User: The target is a phage tail protein.

Target sequence: MSYGIRLRNAAGSILMELTGQSARTVYRQSLGAITNGMTVTVPGFDPARGVVFIIASGNAFGEVPLYTISGNVVKFHWNGSSGTTYVLHAVMFS

Starting minibinder sequence: SPREYGPLLKIDENGKKKFTIRIGDKEIRVSDEDFEGLREKLKDFSDEEQIQVAKSIAAMMLALQ

Computed backbone of the complex, before any changes:
């Protein structure tokens, strides 16, 4: 059984491989408007074993606000753009 | 001027996907069909940084399934 991503250099050597790990979505929520100072708590998320990210769609000319994560809390440091749909995801690797 | 972003994926009206990944003071922007450009952009990244990029891409690709 094999899964993951393989990226290769120009010589064909594998640069990156995530085989042998499982990955699962643990959080998916549309945020509506993002405002400066807004926080989202992601239950069960461990930043040592996972990744959070934003999927932005619709009016994509807007910027995705800078965000940080501390433990399982995501904090936004700028406002989002009007007309843009933001969905917060969290994925855990094991 | 560079802006600080966490990992993000933008999807335009045609479904084209644009990935932005920042690690420290380095930033990578790629489309889902531009992996050849990704190799060149990663040439100055450490192995650890490249692993973090791969995890971010894998997480975003999983979310799109």
């Amino acid at each position: 059984m094999s899964y993951g991503i393989r990226l290769r250099n120009a010589a064909g050597s594998i640069l990156m491989e995530l085989t042998g790990q499982s990955a699962r979505t643990v959080y998916r929520q549309s945020l509506g408007a993002i405002t400066n100072g807004m926080t989202v708590t992601v239950p069960g998320f461990d930043p040592a074993r996972g990744v959070v990210f934003i999927i932005a769609s619709g009016n994509a000319f807007g910027e995705v606000p800078l965000y940080t994560i501390s433990g399982n809390v995501v904090k936004f440091h700028w406002n989002g753009s009007s007309g843009t749909t933001y969905v917060l995801h969290a994925v855990m690797f094991s | 001027s560079p802006r600080e972003y966490g990992p993000l994926l933008k999807i335009d009206e045609n479904g084209k996907k644009k990935f932005t990944i920042r690690i420290g003071d380095k930033e990578i922007r790629v489309s889902d069909e531009d992996f050849e450009g990704l190799r060149e952009k990663l040439k100055d990244f450490s192995d650890e940084e490249q692993i973090q990029v791969a995890k971010s891409i894998a997480a975003m690709m999983l979310a799109l399934q």

Advisor: Every structure and binding effect discussed here is predicted by computation, and none is measured.

User: What does R to M at position 39, in the binder's first helix, do?

Advisor: It is predicted to be harmful, so the parent sequence stays. Binder R39 only grazes target L15, while methionine grazes L15 and M16, and binder P7 gains contact with target F53. These small additions do not explain the setback.

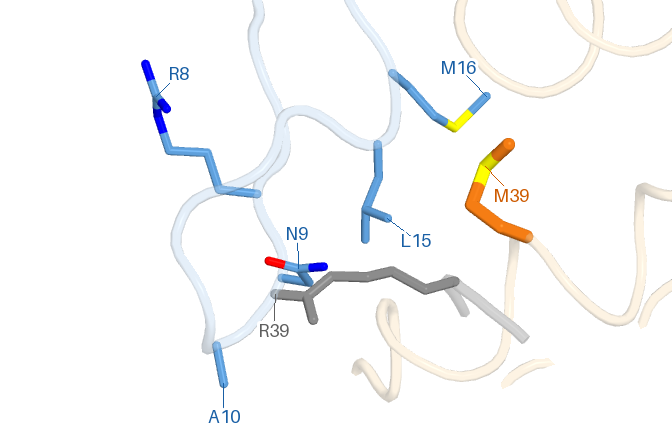
R to M at position 39 near target R8, L15 and M16, with the old side chain gray, the new one orange and target residues blue. Throughout, dashed lines are the polar contacts of just the one model drawn; the discussion ignores those that don't recur across predictions.

User: What about K to R at position 55, in the second helix?

Advisor: This replacement is predicted to be harmless but no improvement, and it is not kept. Both long, positive side chains lie against target L18 and F93. Arginine adds a hydrogen bond to target Q21, which may do little more than replace bonds to water.

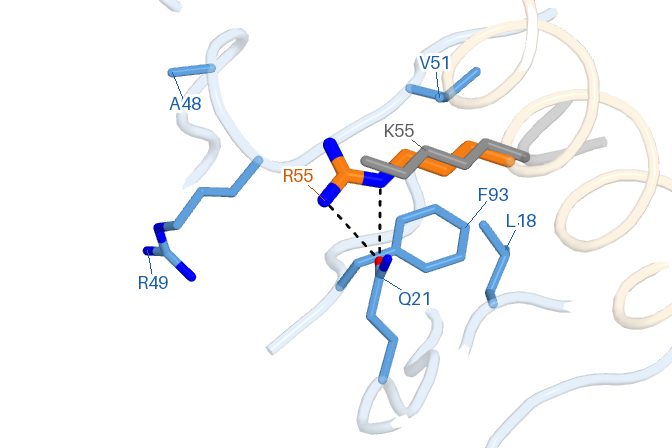
K to R at position 55, with target L18, Q21 and F93.

User: And Y to Q at position 5, in the first strand?

Advisor: The mutant is predicted to be helpful and becomes the parent sequence. Tyrosine only brushes target V64 and L66, whereas glutamine settles against L66. Binder E4 also gains contact with target E63, and binder P7 with target F53. A slimmer, more flexible side chain may let this stretch fit the target's loop more closely.

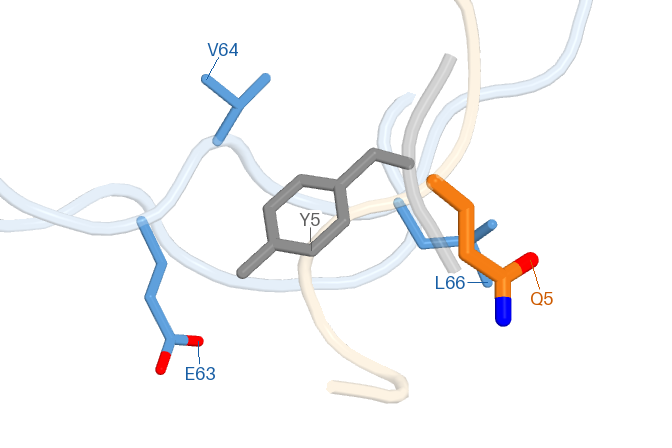
Y to Q at position 5, with target E63, V64 and L66.

User: How does Q to F at position 50, in the second helix, fare?

Advisor: It is predicted to be very harmful. The ring presses on target M16, which glutamine hardly reaches, but the binder shifts. Binder E4 loses contact with target E63, binder F35 with target L15, and binder K55 with target L18. Making room for the ring seems to disturb the wider fit.

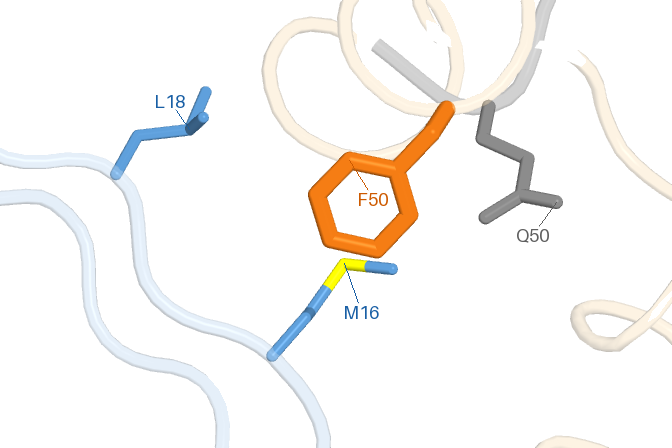
Q to F at position 50, with target M16 and L18.

User: What happens with D to A at position 34, in a binder loop?

Advisor: A harmful effect is predicted. Either residue only skims target N9, A10 and L15. Elsewhere, binder G6 gains a backbone hydrogen bond to target Y67 and binder P7 meets target V51, while binder E4, L38 and A58 lose their packing on target E63, M16 and F93, respectively. The cost may lie in those scattered losses.

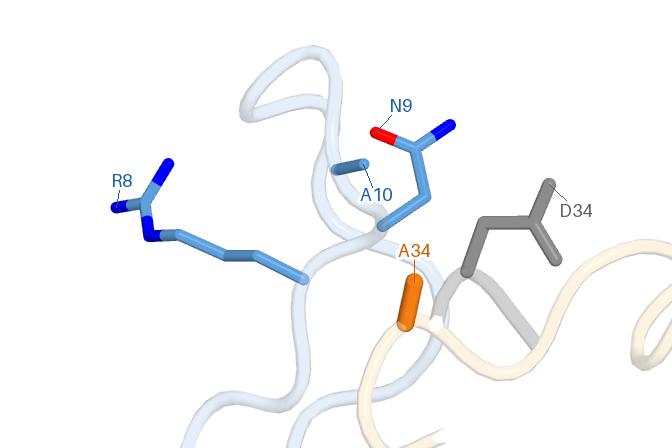
D to A at position 34, with target R8, N9 and A10.

User: And E to I at position 4, in the loop before the first strand?

Advisor: This one is predicted to be harmful. Binder E4 rests against target E63 despite their shared negative charge. Isoleucine removes the repulsion but also gives up the contact, and only grazes target Y67. The packing may be worth more than the charge relief.

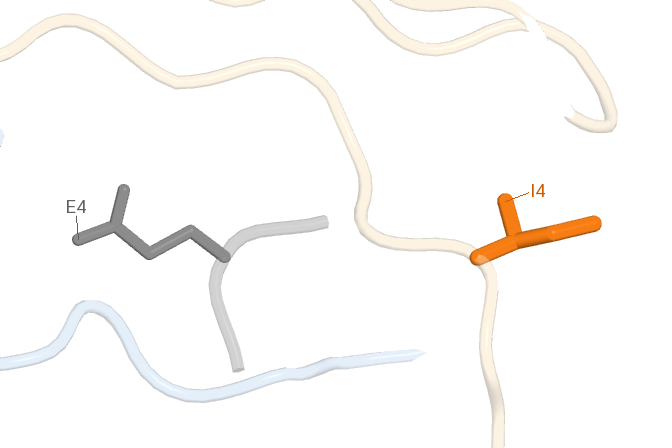
E to I at position 4, with the old binder laid onto the new pose and no target residue near enough to draw.

User: What does S to F at position 56, in the second helix, give?

Advisor: The replacement is predicted to be harmful. Serine scarcely reaches target V51 and phenylalanine packs against it, but binder A58 loses its contact with target F93. The ring may prop the helix away from that neighboring hydrophobic surface.

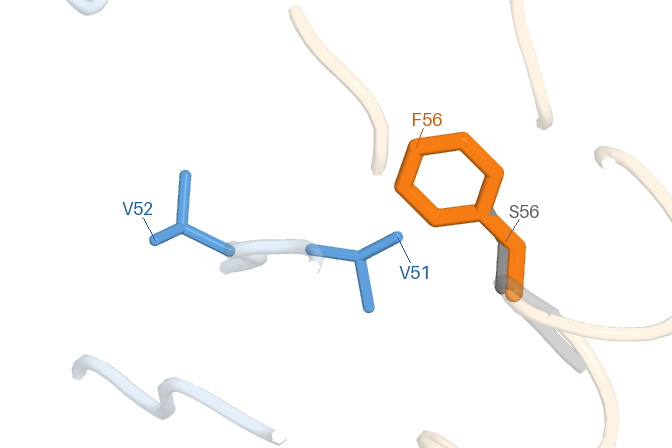
S to F at position 56, with target V51 and V52.

User: And S to W at position 56?

Advisor: Tryptophan is predicted to be very harmful, so serine stays. It too packs against target V51 while binder A58 leaves target F93, and binder E4 now leaves target E63 as well. The larger ring does more damage, which suggests that room here is limited.

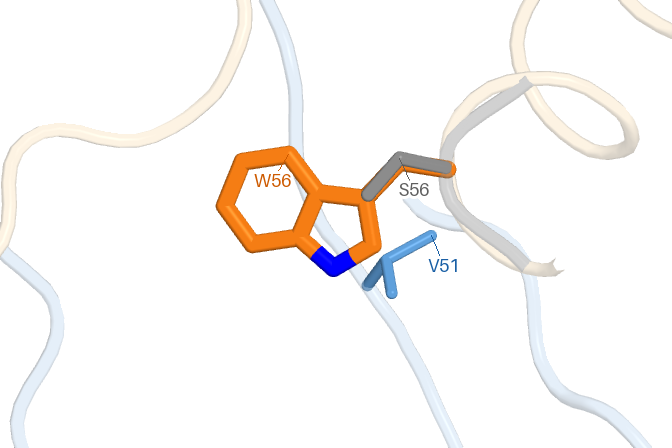
S to W at position 56, with target V51.

User: What about P to A at position 7, in the first strand?

Advisor: This is predicted to be helpful, and A7 joins Q5 in the parent sequence. Like proline, alanine touches target F53 and makes backbone hydrogen bonds with target I54 and Y67. The binder shifts, however: its Q5 now pairs backbone to backbone with target Y67 and rests on target I69, and its P2 meets target T68. In exchange, binder E4, Q5 and I11 lose their packing on target E63, L66 and I55, respectively. Proline restricts backbone shape, so removing it plausibly lets the strand pair further along the target.

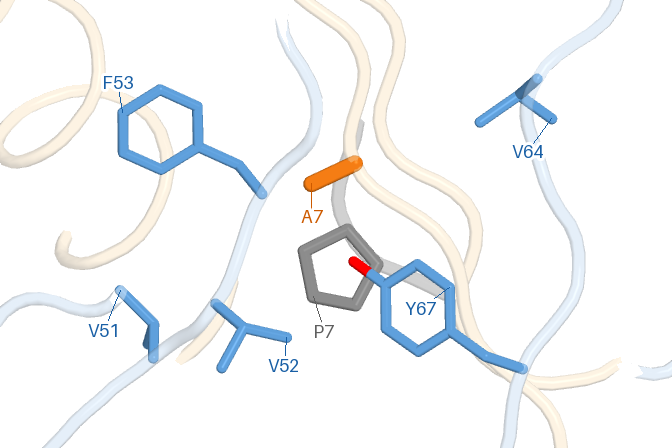
P to A at position 7, with target F53, V64 and Y67.

User: How does R to E at position 22, in the second strand, turn out?

Advisor: The charge reversal is predicted to be neutral, and the parent sequence keeps arginine. Arginine lies on target V64 and L66, and glutamate on V64 alone. Binder L8 gains contact with target G62 while binder K10 loses target F61, so the changes may roughly cancel.

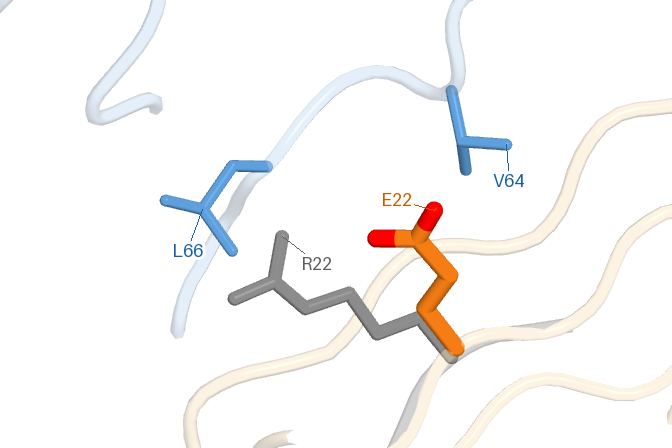
R to E at position 22, with target V64 and L66.

User: And P to D at position 2, in the binder's opening loop?

Advisor: It is predicted to be harmless, with no gain to carry forward. Proline sits against target T68, which aspartate only brushes. That contact, so near the end of the binder, appears to contribute little.

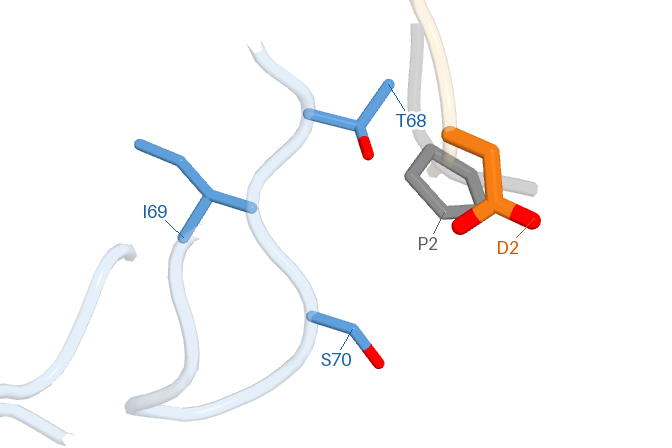
P to D at position 2, with target T68, I69 and S70.

User: What does K to F at position 55 do?

Advisor: The prediction is neutral, so lysine stays. In the present parent sequence, binder K55 contacts target M16 and F93. Phenylalanine keeps F93 and trades M16 for L18, while binder K10 loses target F61. The ring seems to serve this hydrophobic patch about as well as lysine's carbon chain.

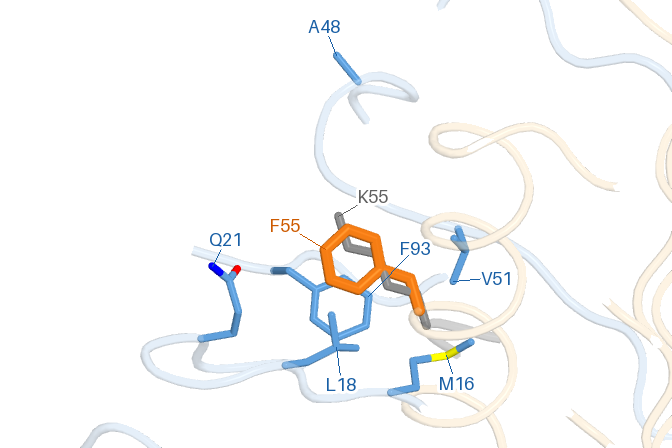
K to F at position 55, with target M16, L18 and F93.

User: What about Q to W at position 5?

Advisor: This mutant is predicted to be harmful. Tryptophan preserves the backbone pairing with target Y67 and the packing on Y67 and I69, but binder L8 loses target P65 and binder K10 loses target F61. Its bulk may unsettle the rest of the strand, which fits glutamine also outperforming tyrosine here.

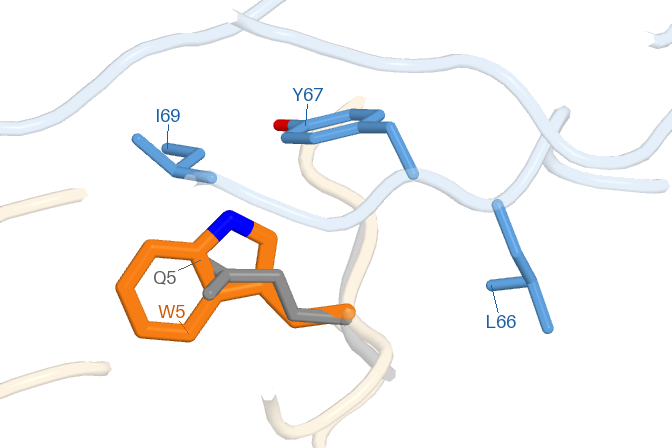
Q to W at position 5, with target L66, Y67 and I69.

User: And K to A at position 55?

Advisor: Shortening this side chain is predicted to be harmless, though the mutant is not adopted. Alanine keeps contact with target F93 but drops M16, and binder A58 loses target F93. With arginine and phenylalanine also tolerated, neither charge nor length seems essential here.

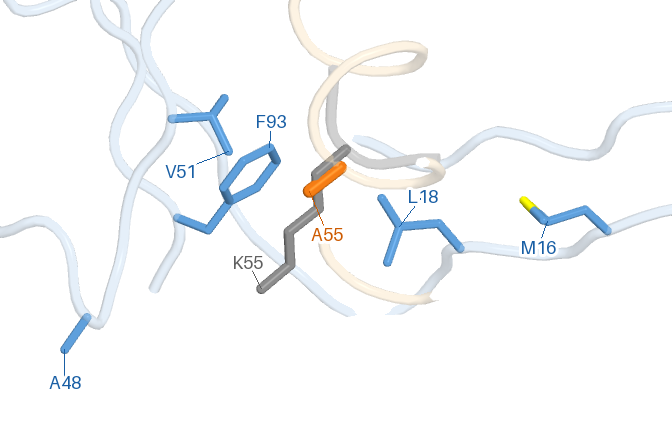
K to A at position 55, with target M16, L18 and F93.

User: How about F to Y at position 35, in a binder loop?

Advisor: It is predicted to be neutral and is not kept. Neither ring holds a consistent contact with the target in the current pose, so the added hydroxyl apparently has nothing to engage there.

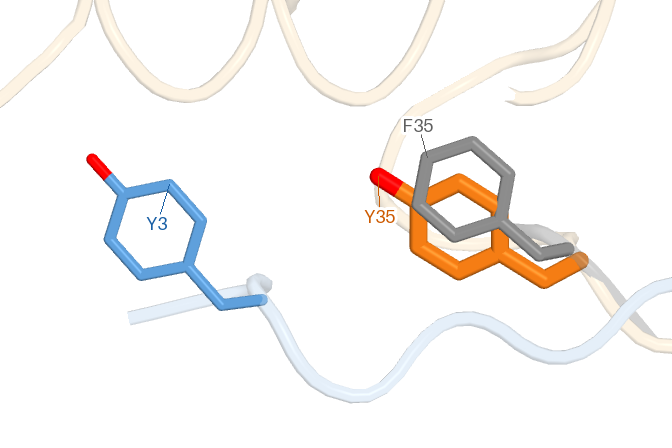
F to Y at position 35, with target Y3.

User: What comes of P to V at position 2?

Advisor: Valine is predicted to be harmless, without improving on the parent sequence. It exchanges proline's packing on target T68 for glancing contacts with T68, I69 and S70. As with aspartate, loosening this contact has no evident cost.

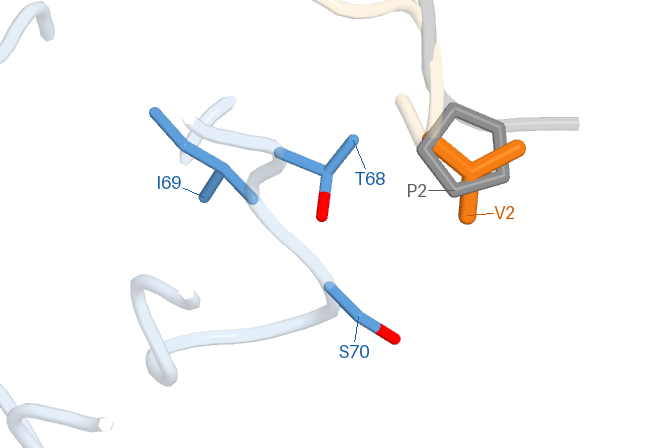
P to V at position 2, with target T68, I69 and S70.

User: And R to K at position 22?

Advisor: A neutral result is predicted, and arginine remains. Lysine covers the same target residues, V64 and L66. Since glutamate is also tolerated, the carbon stem these side chains share probably matters more to that nonpolar surface than their charge.

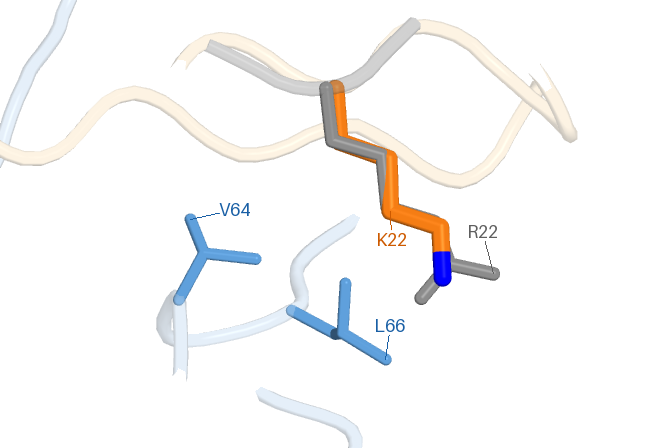
R to K at position 22, with target V64 and L66.

User: What does A to M at position 54, in the second helix, do?

Advisor: It is predicted to be harmless but brings no advantage, so alanine stays. Alanine contacts target L7 and M16, whereas methionine keeps only M16, and binder A58 gains target Y3. The longer side chain seems to redistribute the packing without improving it.

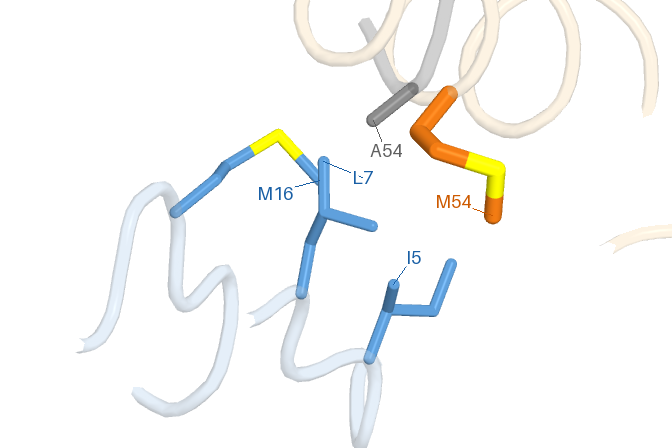
A to M at position 54, with target I5, L7 and M16.

User: Which design is best overall?

Advisor: It is the one combining Y to Q at position 5 with P to A at position 7. Together they are predicted to be very helpful relative to the start, and the interface is modelled with confidence.

Final sequence: SPREQGALLKIDENGKKKFTIRIGDKEIRVSDEDFEGLREKLKDFSDEEQIQVAKSIAAMMLALQ

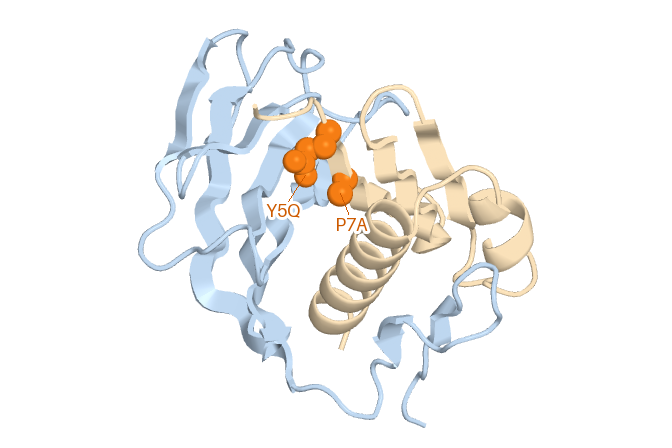
The whole final complex, with the target pale blue, the binder pale orange and the side chains that differ from the start as orange spheres.

User: What does this target want from a binder?

Advisor: The predictions favor a first strand that pairs through its backbone, with binder Q5 bonding to target Y67, and binder A7 and L9 to target I54 and A56. Position 5 does better with glutamine than with tyrosine or tryptophan, and position 7 with alanine than with proline. Binder L8 adds hydrophobic packing on target I54, A56, V64 and P65, and binder K10 reaches target A60 and F61.

The second helix supplies a largely nonpolar face. Binder A54 and A58 cover target L7, M16 and F93, while binder A59, M60, L62 and A63 cover the area around target F53 and V91. Of these, only position 54 is varied, so the case for the others, as for binder positions 8 to 10, rests on modelled contacts alone.

Binder positions 2, 22 and 55 tolerate varied side chains. The predictions favor keeping binder E4, D34 and R39 over the nonpolar replacements tried, and above all avoiding aromatic bulk at positions 50 and 56, where a closer local contact comes with losses elsewhere in the interface.